# Shaping a nanobody against a bacterial cupin protein

Our target is a bacterial (S)-ureidoglycine aminohydrolase cupin domain-containing protein: MSRSVFEAVRLDDVVLQPSPIDPGWIIEGAPVARSGRWSCSPDSTTSMWVWDCTAGRFNWYFDCDETIHVIEGEVIVSSDGDAPRTLRAGDAALFYAGSRTEWHVPKYVRKHAILRPHIAGPALFVHKAFRKLASALR

Our starting binder is this nanobody: QWQLVESGGGLVQAGGSLRLSCTASGFTLSSYNNGWYRQTAGNEREWVAFIRRDGITYYADSVKGRFTISRDNAKNTVYLQMNSLKPEDTAVYYCAAWEHSGYDTSWGQGTPVTVSS

Structure prediction before any mutation:
């Protein structure tokens, strides 16, 4: 039997479950967040999610590099020393691991998110060595 | 395998008390935020009480002063002490654990609580 070489989903079909925001991050309101993972890479270094959230203000501290695409609604994002930026449907952003942000959802936001956890330097070095070896065997 | 198992639910008269327990296996509960949610038929789960990994607690307005969340690290267990119960507290209660954001939240299977008038 042949194996699948790709996965695909309609993002609107991803089932969302409660996805609590750290209560210590909440600044204002009672935002209700949900998320659903629709896939991850075979090596588990990347996961793909849909996330949504109702009105509120909260801090968001990133443990991973997180790329988002806003599907619906909007969120206002700020960090220390920078002017706030509104992200609306059609916008994308990359948040770096270790960053601190403040999020303000005026009504509602839904996003596609891709999370990539930090890869330790020794493991990355080994990966690069294998790529060089594979290239050399041509 | 991460597992959360709730217990302590049941039938109680209004004004009564119940203590819910949630025991984790496969991970250390105190390394994560822990919480209780509840759900009635036809509605979304609503948060009830949270305890952060540093021990700071938060409560929904509807339960403040009546419910207390606590954690026993030696038993790897989080508790919800529910006093002065009202019929509107009737729900299935779920235990949850999560890191910072709610991505990959671990949920228990729920324990039903019925408060009769």
């Amino acid at each position: 039997m042949s194996r699948s070489v790709f996965e695909a989903v309609r993002l609107d079909d991803v089932v969302l479950q409660p996805s609590p925001i750290d209560p210590g991050w909440i600044i204002e309101g009672a935002p209700v967040a949900r998320s659903g993972r629709w896939s991850c890479s075979p090596d588990s270094t990347t996961s793909m999610w849909v996330w949504d959230c109702t009105a509120g203000r909260f801090n968001w501290y990133f443990d991973c590099d997180e790329t988002i695409h806003v599907i619906e609604g909007e969120v206002i994002v700020s960090s220390d020393g920078d002017a706030p930026r509104t992200l609306r449907a059609g916008d994308a952003a990359l948040f770096y691991a270790g960053s601190r942000t403040e999020w303000h959802v005026p009504k509602y936001v839904r996003k596609h998110a891709i999370l990539r956890p930090h890869i330790a330097g020794p493991a990355l070095f080994v990966h690069k060595a294998f790529r060089k070896l594979a290239s050399a065997l041509r | 395998q991460w597992q959360l198992v709730e217990s302590g639910g049941g039938l109680v008269q209004a004004g009564g008390s119940l203590r819910l327990s949630c025991t984790a296996s496969g991970f250390t509960l105190s390394s994560y935020n822990n919480g209780w949610y509840r759900q009635t038929a036809g509605n979304e789960r609503e948060w009830v009480a949270f305890i952060r990994r540093d021990g700071i607690t938060y409560y929904a307005d509807s339960v403040k002063g009546r419910f207390t969340i606590s954690r026993d690290n030696a038993k790897n267990t989080v508790y919800l002490q529910m006093n002065s119960l009202k019929p509107e507290d009737t729900a299935v209660y779920y235990c949850a654990a999560w890191e910072h954001s709610g991505y990959d939240t671990s949920w228990g299977q729920g324990t039903p609580v019925t408060v009769s008038s």

Residues are numbered sequentially along each chain, without an antibody scheme. Every structure here, and every verdict on whether binding rises, falls or holds, is computed rather than measured.

Let's look at the site. The target presents a proline-rich stretch, with Pro18, Pro20 and Pro23, which the binder's framework and its CDR2 and CDR3 loops lean against. The binder's Tyr103 sits in a pocket formed by target residues including Trp49, Trp51 and Leu115, where it hydrogen-bonds to Glu66 and Lys111. The target also offers two acidic residues, Asp22 and Asp63.

Each round changes the best design so far, which we'll call the baseline.

## Round 1: D104R

The predicted consequence of D104R is preserved binding. In CDR3, Asp104 rests against the target's Trp49. The longer arginine instead hydrogen-bonds to the target backbone at Gln17 and Pro18, and the binder shifts. This looks like an even trade, and the baseline stays.

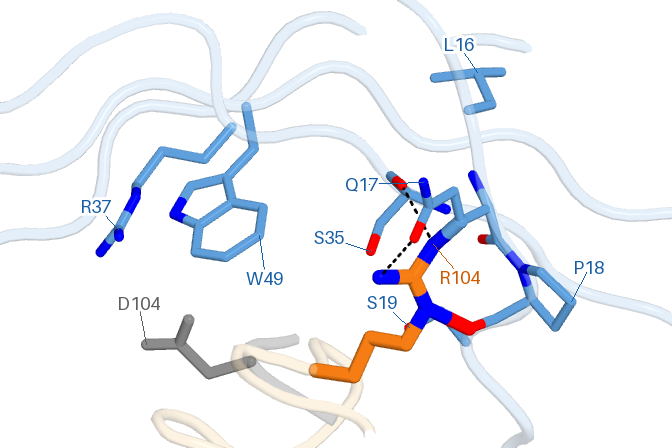
D104R, with the old side chain in gray, the new one in orange, and target residues including Gln17, Pro18 and Trp49 in blue. Only one of the repeated predictions is pictured each time, with dashes for its possible hydrogen bonds; the text follows the consensus of the predictions, so the two can differ.

## Round 2: R52H and H100R

Relative to the baseline, R52H with H100R is predicted to bind better. In CDR2, Arg52 only grazes the target, whereas His52 hydrogen-bonds to its Asp22 and touches Pro23. In CDR3, Arg100 gives up histidine's backbone hydrogen bond to target Asp22, keeps the Trp25 contact and forms a salt bridge with Asp63. Either change could be responsible, and we carry both forward.

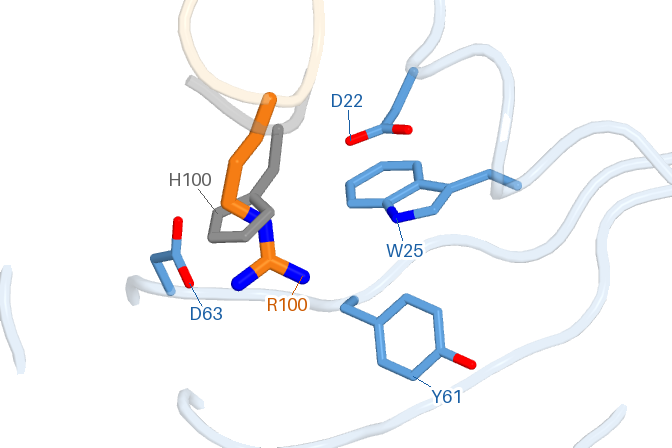
H100R beside the target's Asp22, Trp25, Tyr61 and Asp63.

## Round 3: E99H and T105D

With E99H and T105D, both in CDR3, the modelled association seems to deteriorate sharply. Glu99 has no stable partner on the target, while Thr105 lies against its Pro20. A carboxylate may be unwelcome beside that nonpolar ring, but the variant cannot be placed reliably, so this is conjecture. We keep neither change.

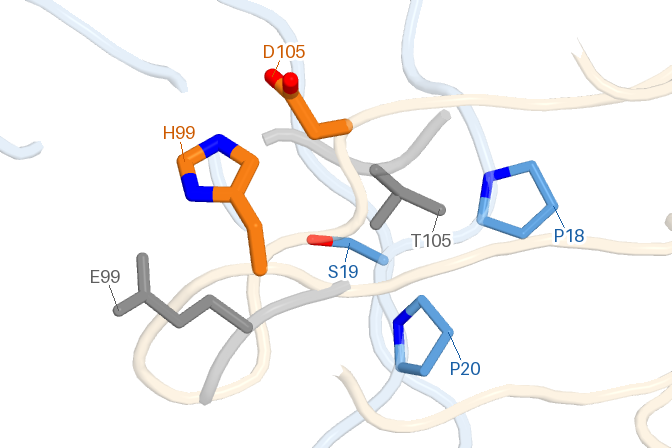
T105D and E99H, overlaid on the earlier pose, with the target's Pro18, Ser19 and Pro20.

## Round 4: H52Y and Y58E

Predicted binding after H52Y and Y58E is, tentatively, unchanged. Tyr52 loses histidine's hydrogen bond to target Asp22. Also in CDR2, Glu58 gives up tyrosine's contact with target Pro23 and brings a like charge near Asp22. The binder shifts, though, and new framework contacts with the target's Val32 and Pro23 may compensate. The baseline stands.

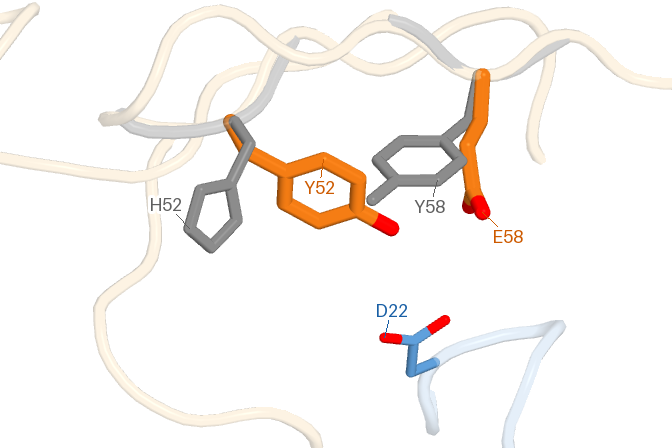
H52Y and Y58E near target Asp22, with the old binder overlaid on the new pose.

## Round 5: R100K and D104L

The variant with R100K and D104L is expected to bind about as tightly as the baseline. Lys100 leaves the target's Trp25 and Asp63 for Cys64 and Leu115, and Leu104 exchanges Trp49 for Ser19. As the pose moves, the binder's Arg53 takes over the salt bridge to Asp63, perhaps cushioning the loss. Neither change is adopted.

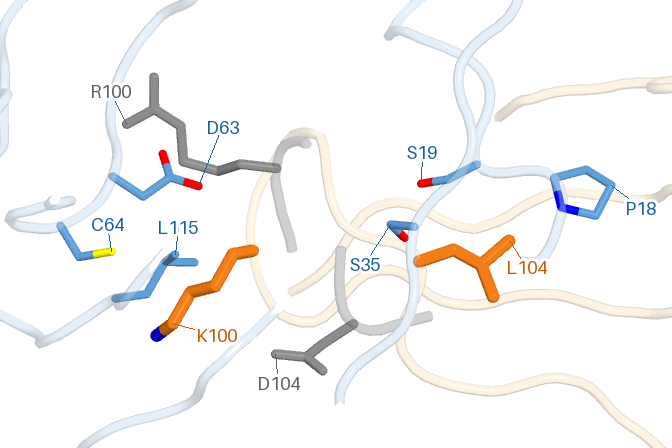
R100K and D104L with target Ser19, Asp63, Cys64 and Leu115, the old binder overlaid on the new pose.

## Round 6: Y58I and Y103L

For Y58I with Y103L, the computed binding outlook is likely negative. Tyr58 touches target Pro23, and Tyr103 fills the pocket. Leucine cannot supply tyrosine's side-chain hydrogen bonds to the target's Glu66 and Lys111, which is a plausible cause. With two changes and no dependable pose, however, we cannot assign blame. We drop both.

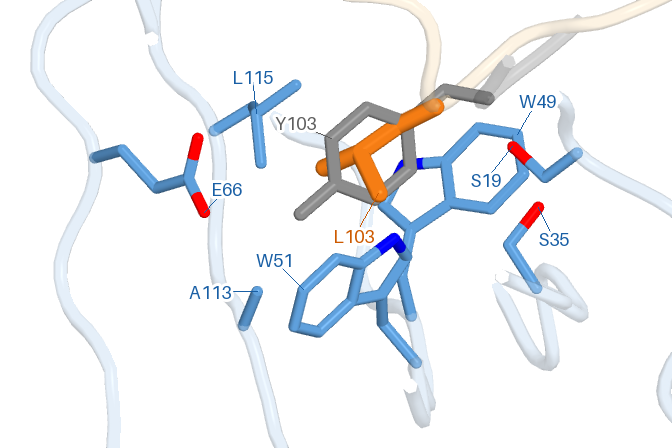
Y103L among the target's Trp49, Trp51, Glu66 and Leu115.

## Round 7: W98V and Y103Q

The expected consequence of W98V and Y103Q is that binding is preserved. In CDR3, Val98 loses tryptophan's contact with target Pro20. Gln103 sheds much of tyrosine's packing, yet still touches the target's Leu115 and hydrogen-bonds to Glu66. Set beside leucine, this suggests that the pocket values a polar partner. The baseline remains as it is.

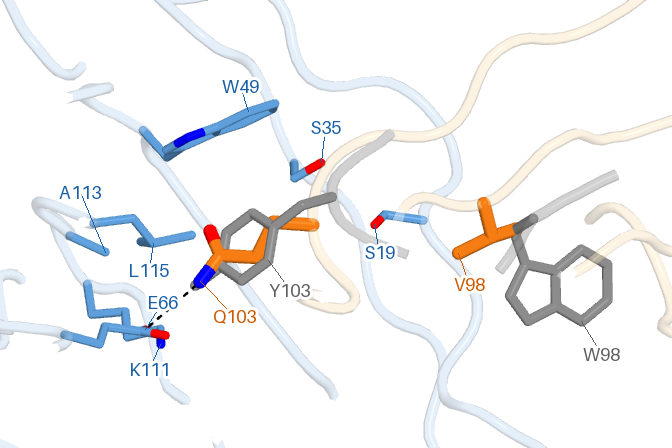
Y103Q and W98V, with the target's Ser19, Ser35, Glu66 and Leu115.

## Round 8: S101N

Compared with the baseline, S101N probably binds the same, according to the prediction. Ser101 in CDR3 touches the target's Trp25 and Trp60, while asparagine keeps only Trp25. Contacts elsewhere come and go with no net benefit, so serine stays.

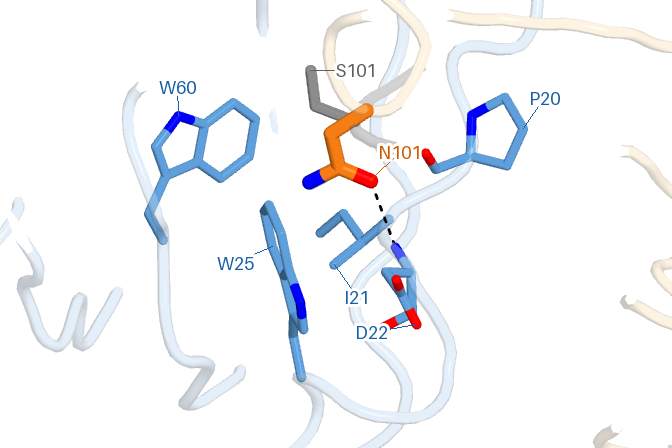
S101N near the target's Trp25 and Trp60.

## Round 9: Y58L

With Y58L, the modelled association seems to improve. Leucine touches target Pro23 just as tyrosine does, so the local contact doesn't explain the gain. Elsewhere, the binder's Glu44, Trp47 and Trp107 pick up target Val32, Pro23 and Pro20 respectively, while losses include the hydrogen bond from binder His52. Perhaps the smaller side chain lets the framework settle better. Leu58 joins the baseline.

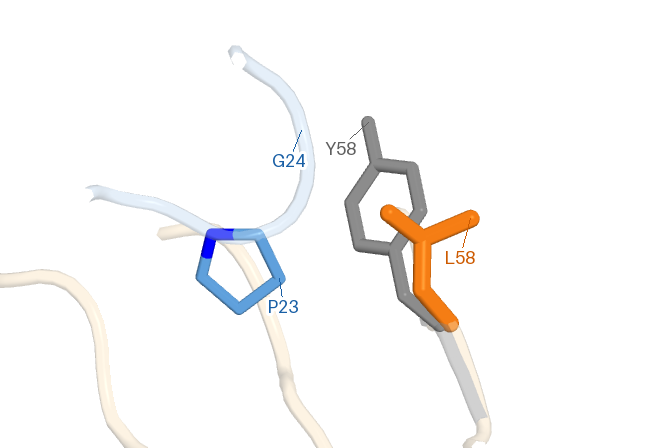
Y58L beside target Pro23 and Gly24, with the old binder overlaid on the new pose.

## Round 10: H52R

Predicted binding after H52R is, tentatively, reduced. His52 now has no consistent target contact, whereas arginine forms a salt bridge with the target's Asp22 and touches Pro23. Meanwhile, binder Tyr103 loses a backbone hydrogen bond to target Ser35. The local gain may therefore come at the pocket's expense, and the baseline keeps histidine.

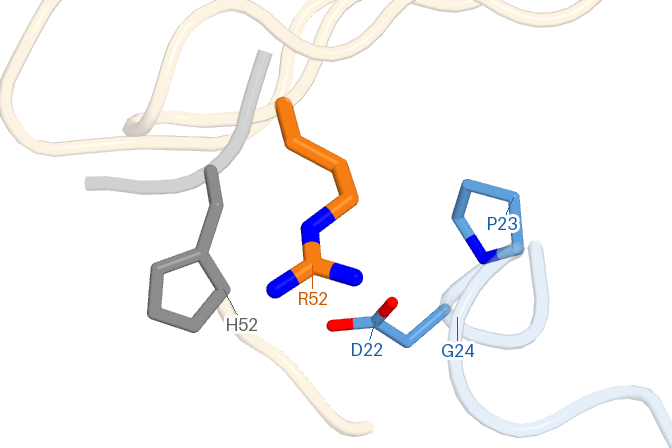
H52R with the target's Asp22, Pro23 and Gly24.

## Round 11: R100Q

The R100Q variant is predicted to bind about as tightly as the baseline. Glutamine still lies against the target's Trp25 and Asp63, but loses the Tyr61 contact and the salt bridge. That bridge apparently adds little, perhaps because pairing charges also means stripping water from them. We retain Arg100.

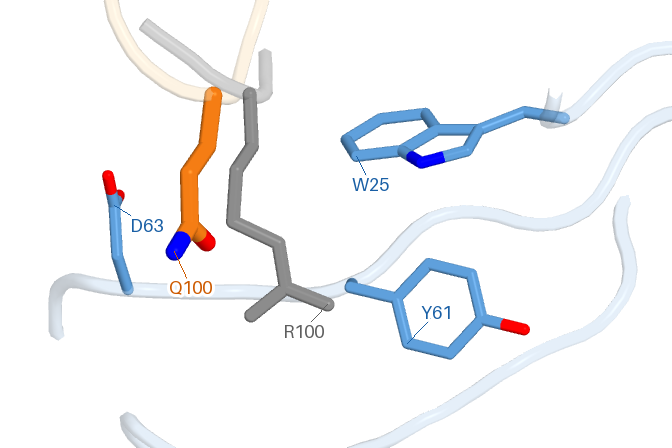
R100Q beside the target's Trp25, Tyr61 and Asp63.

## Round 12: L58Y and S101G

The computed outlook for L58Y with S101G is likely weaker binding. The restored Tyr58 meets target Gly24 instead of Pro23, and glycine, lacking a side chain, only brushes the target's Trp60. Binder Asn33 also loses its hydrogen bond to target Asp22. Undoing Y58L could be enough to explain this, so glycine's share is unclear. Both are discarded.

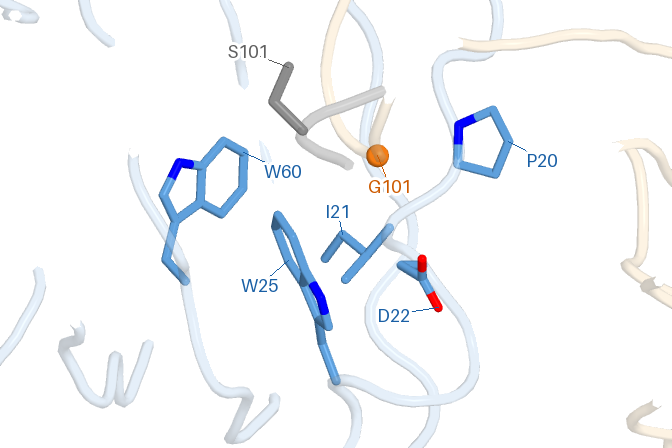
S101G near the target's Asp22, Trp25 and Trp60.

## Round 13: R100K and S101Y

The predicted consequence of R100K and S101Y is weakened binding. Lysine keeps the salt bridge to target Asp63 but loses arginine's packing against Trp25 and Tyr61. Tyr101 meets target Asp63 rather than Trp60, possibly because it is too bulky for serine's place. We can't separate the two effects, and we keep neither change.

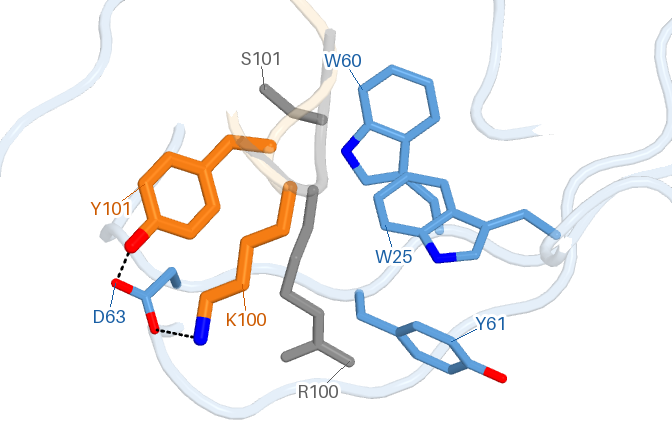
R100K and S101Y with the target's Trp25, Trp60, Tyr61 and Asp63.

## Round 14: F50W and R100Q

Relative to the baseline, F50W with R100Q is expected to bind worse. Phe50 in CDR2 covers the target's Asp22 and Pro23, but tryptophan keeps only Asp22, and Gln100 keeps only its packing against target Asp63. Since R100Q alone is neutral, suspicion falls on F50W, whose larger ring may unsettle the fit along the prolines. The baseline is unchanged.

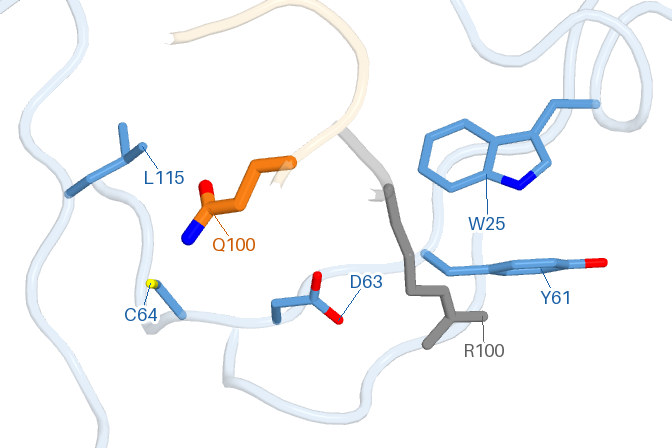
R100Q among target residues including Trp25, Tyr61 and Asp63.

## Round 15: H52R and W98L

With H52R and W98L, the computed association seems to improve. Arg52 again replaces an idle histidine with a salt bridge to target Asp22. Leu98 gives up tryptophan's contact with target Pro23 and only skims Pro20.

Recall that H52R alone sets this same baseline back, so W98L makes the difference, at least alongside arginine. This time binder Tyr103 keeps its bond to target Ser35, and a smaller residue at 98 may leave room for both interactions. We carry both changes forward.

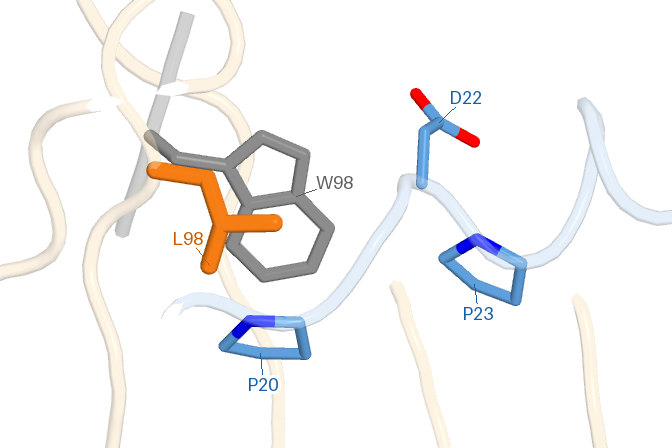
W98L near the target's Pro20, Asp22 and Pro23.

## Round 16: F50E and T105L

Predicted binding after F50E and T105L appears greatly reduced. Glu50 puts a negative charge where phenylalanine lies against the target's Asp22 and Pro23, and Leu105 adds bulk where threonine meets its Pro20. Repulsion and crowding are both plausible, but no trustworthy pose emerges to distinguish them. We set both aside.

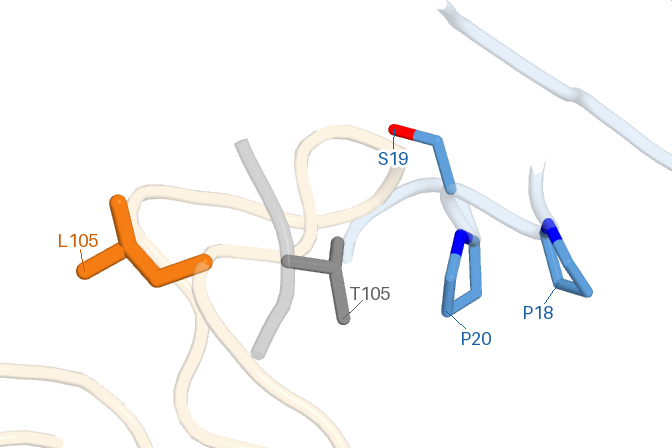
T105L, overlaid on the earlier pose, beside the target's Pro18, Ser19 and Pro20.

## Round 17: L58F and R100E

The variant with L58F and R100E is modelled to bind about as tightly as the baseline. Leu58 by now only grazes the target's Pro23 and Gly24, while phenylalanine rests on Gly24. Glu100 replaces the salt bridge to target Asp63 with a like charge. Unless Phe58 masks a penalty, charge at 100 again seems to matter little. The baseline stands.

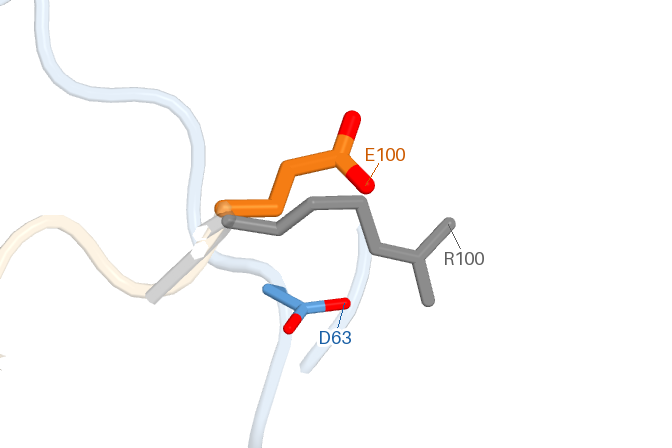
R100E beside the target's Asp63.

## What this target wants from a binder

The best design overall comes from round 15: QWQLVESGGGLVQAGGSLRLSCTASGFTLSSYNNGWYRQTAGNEREWVAFIRRDGITLYADSVKGRFTISRDNAKNTVYLQMNSLKPEDTAVYYCAALERSGYDTSWGQGTPVTVSS

It carries Y58L, W98L and H100R, with position 52 back at its original arginine. It is predicted to bind far better than the starting design, and confidence in its modelled interface is moderate.

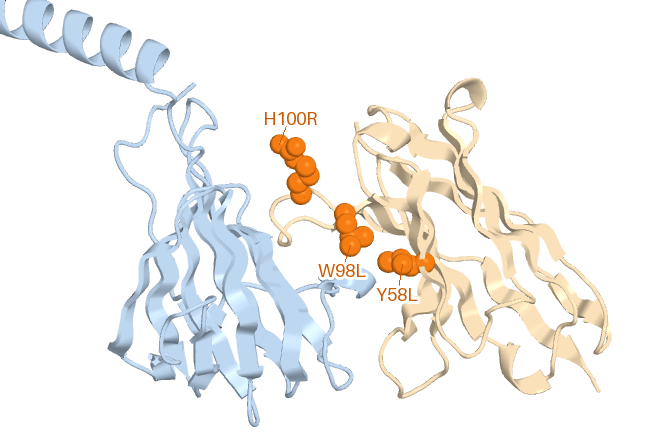
The final complex, with the target in pale blue, the binder in pale orange, and side chains that differ from the start as orange spheres.

So what do the predictions favor? First, they favor a residue at binder position 103 that can hydrogen-bond inside the pocket. Tyrosine reaches the target's Glu66 and Lys111 while packing among its tryptophans. Glutamine appears tolerated and leucine does not, though each comes with a second change.

Second, they favor uncharged surfaces along the target's prolines, supplied by the binder's Tyr37, Trp47, Phe50, Thr105 and Trp107. Nearby, less bulk can help: leucine does better than tyrosine at 58, and better than tryptophan at 98 when Arg52 is present.

Third, the target's acidic residues take polar partners, with binder Asn33 and Arg52 at Asp22, and Arg100 at Asp63. A salt bridge guarantees nothing, though, since Arg52 depends on its setting and position 100 accepts glutamine.

Finally, the predictions argue against tryptophan at binder position 50 and, less certainly, against straying from a small polar residue at 101. Above all, be wary of acids facing the proline stretch. Both of the steepest predicted losses include one, at binder position 50 or 105, although neither is tested alone.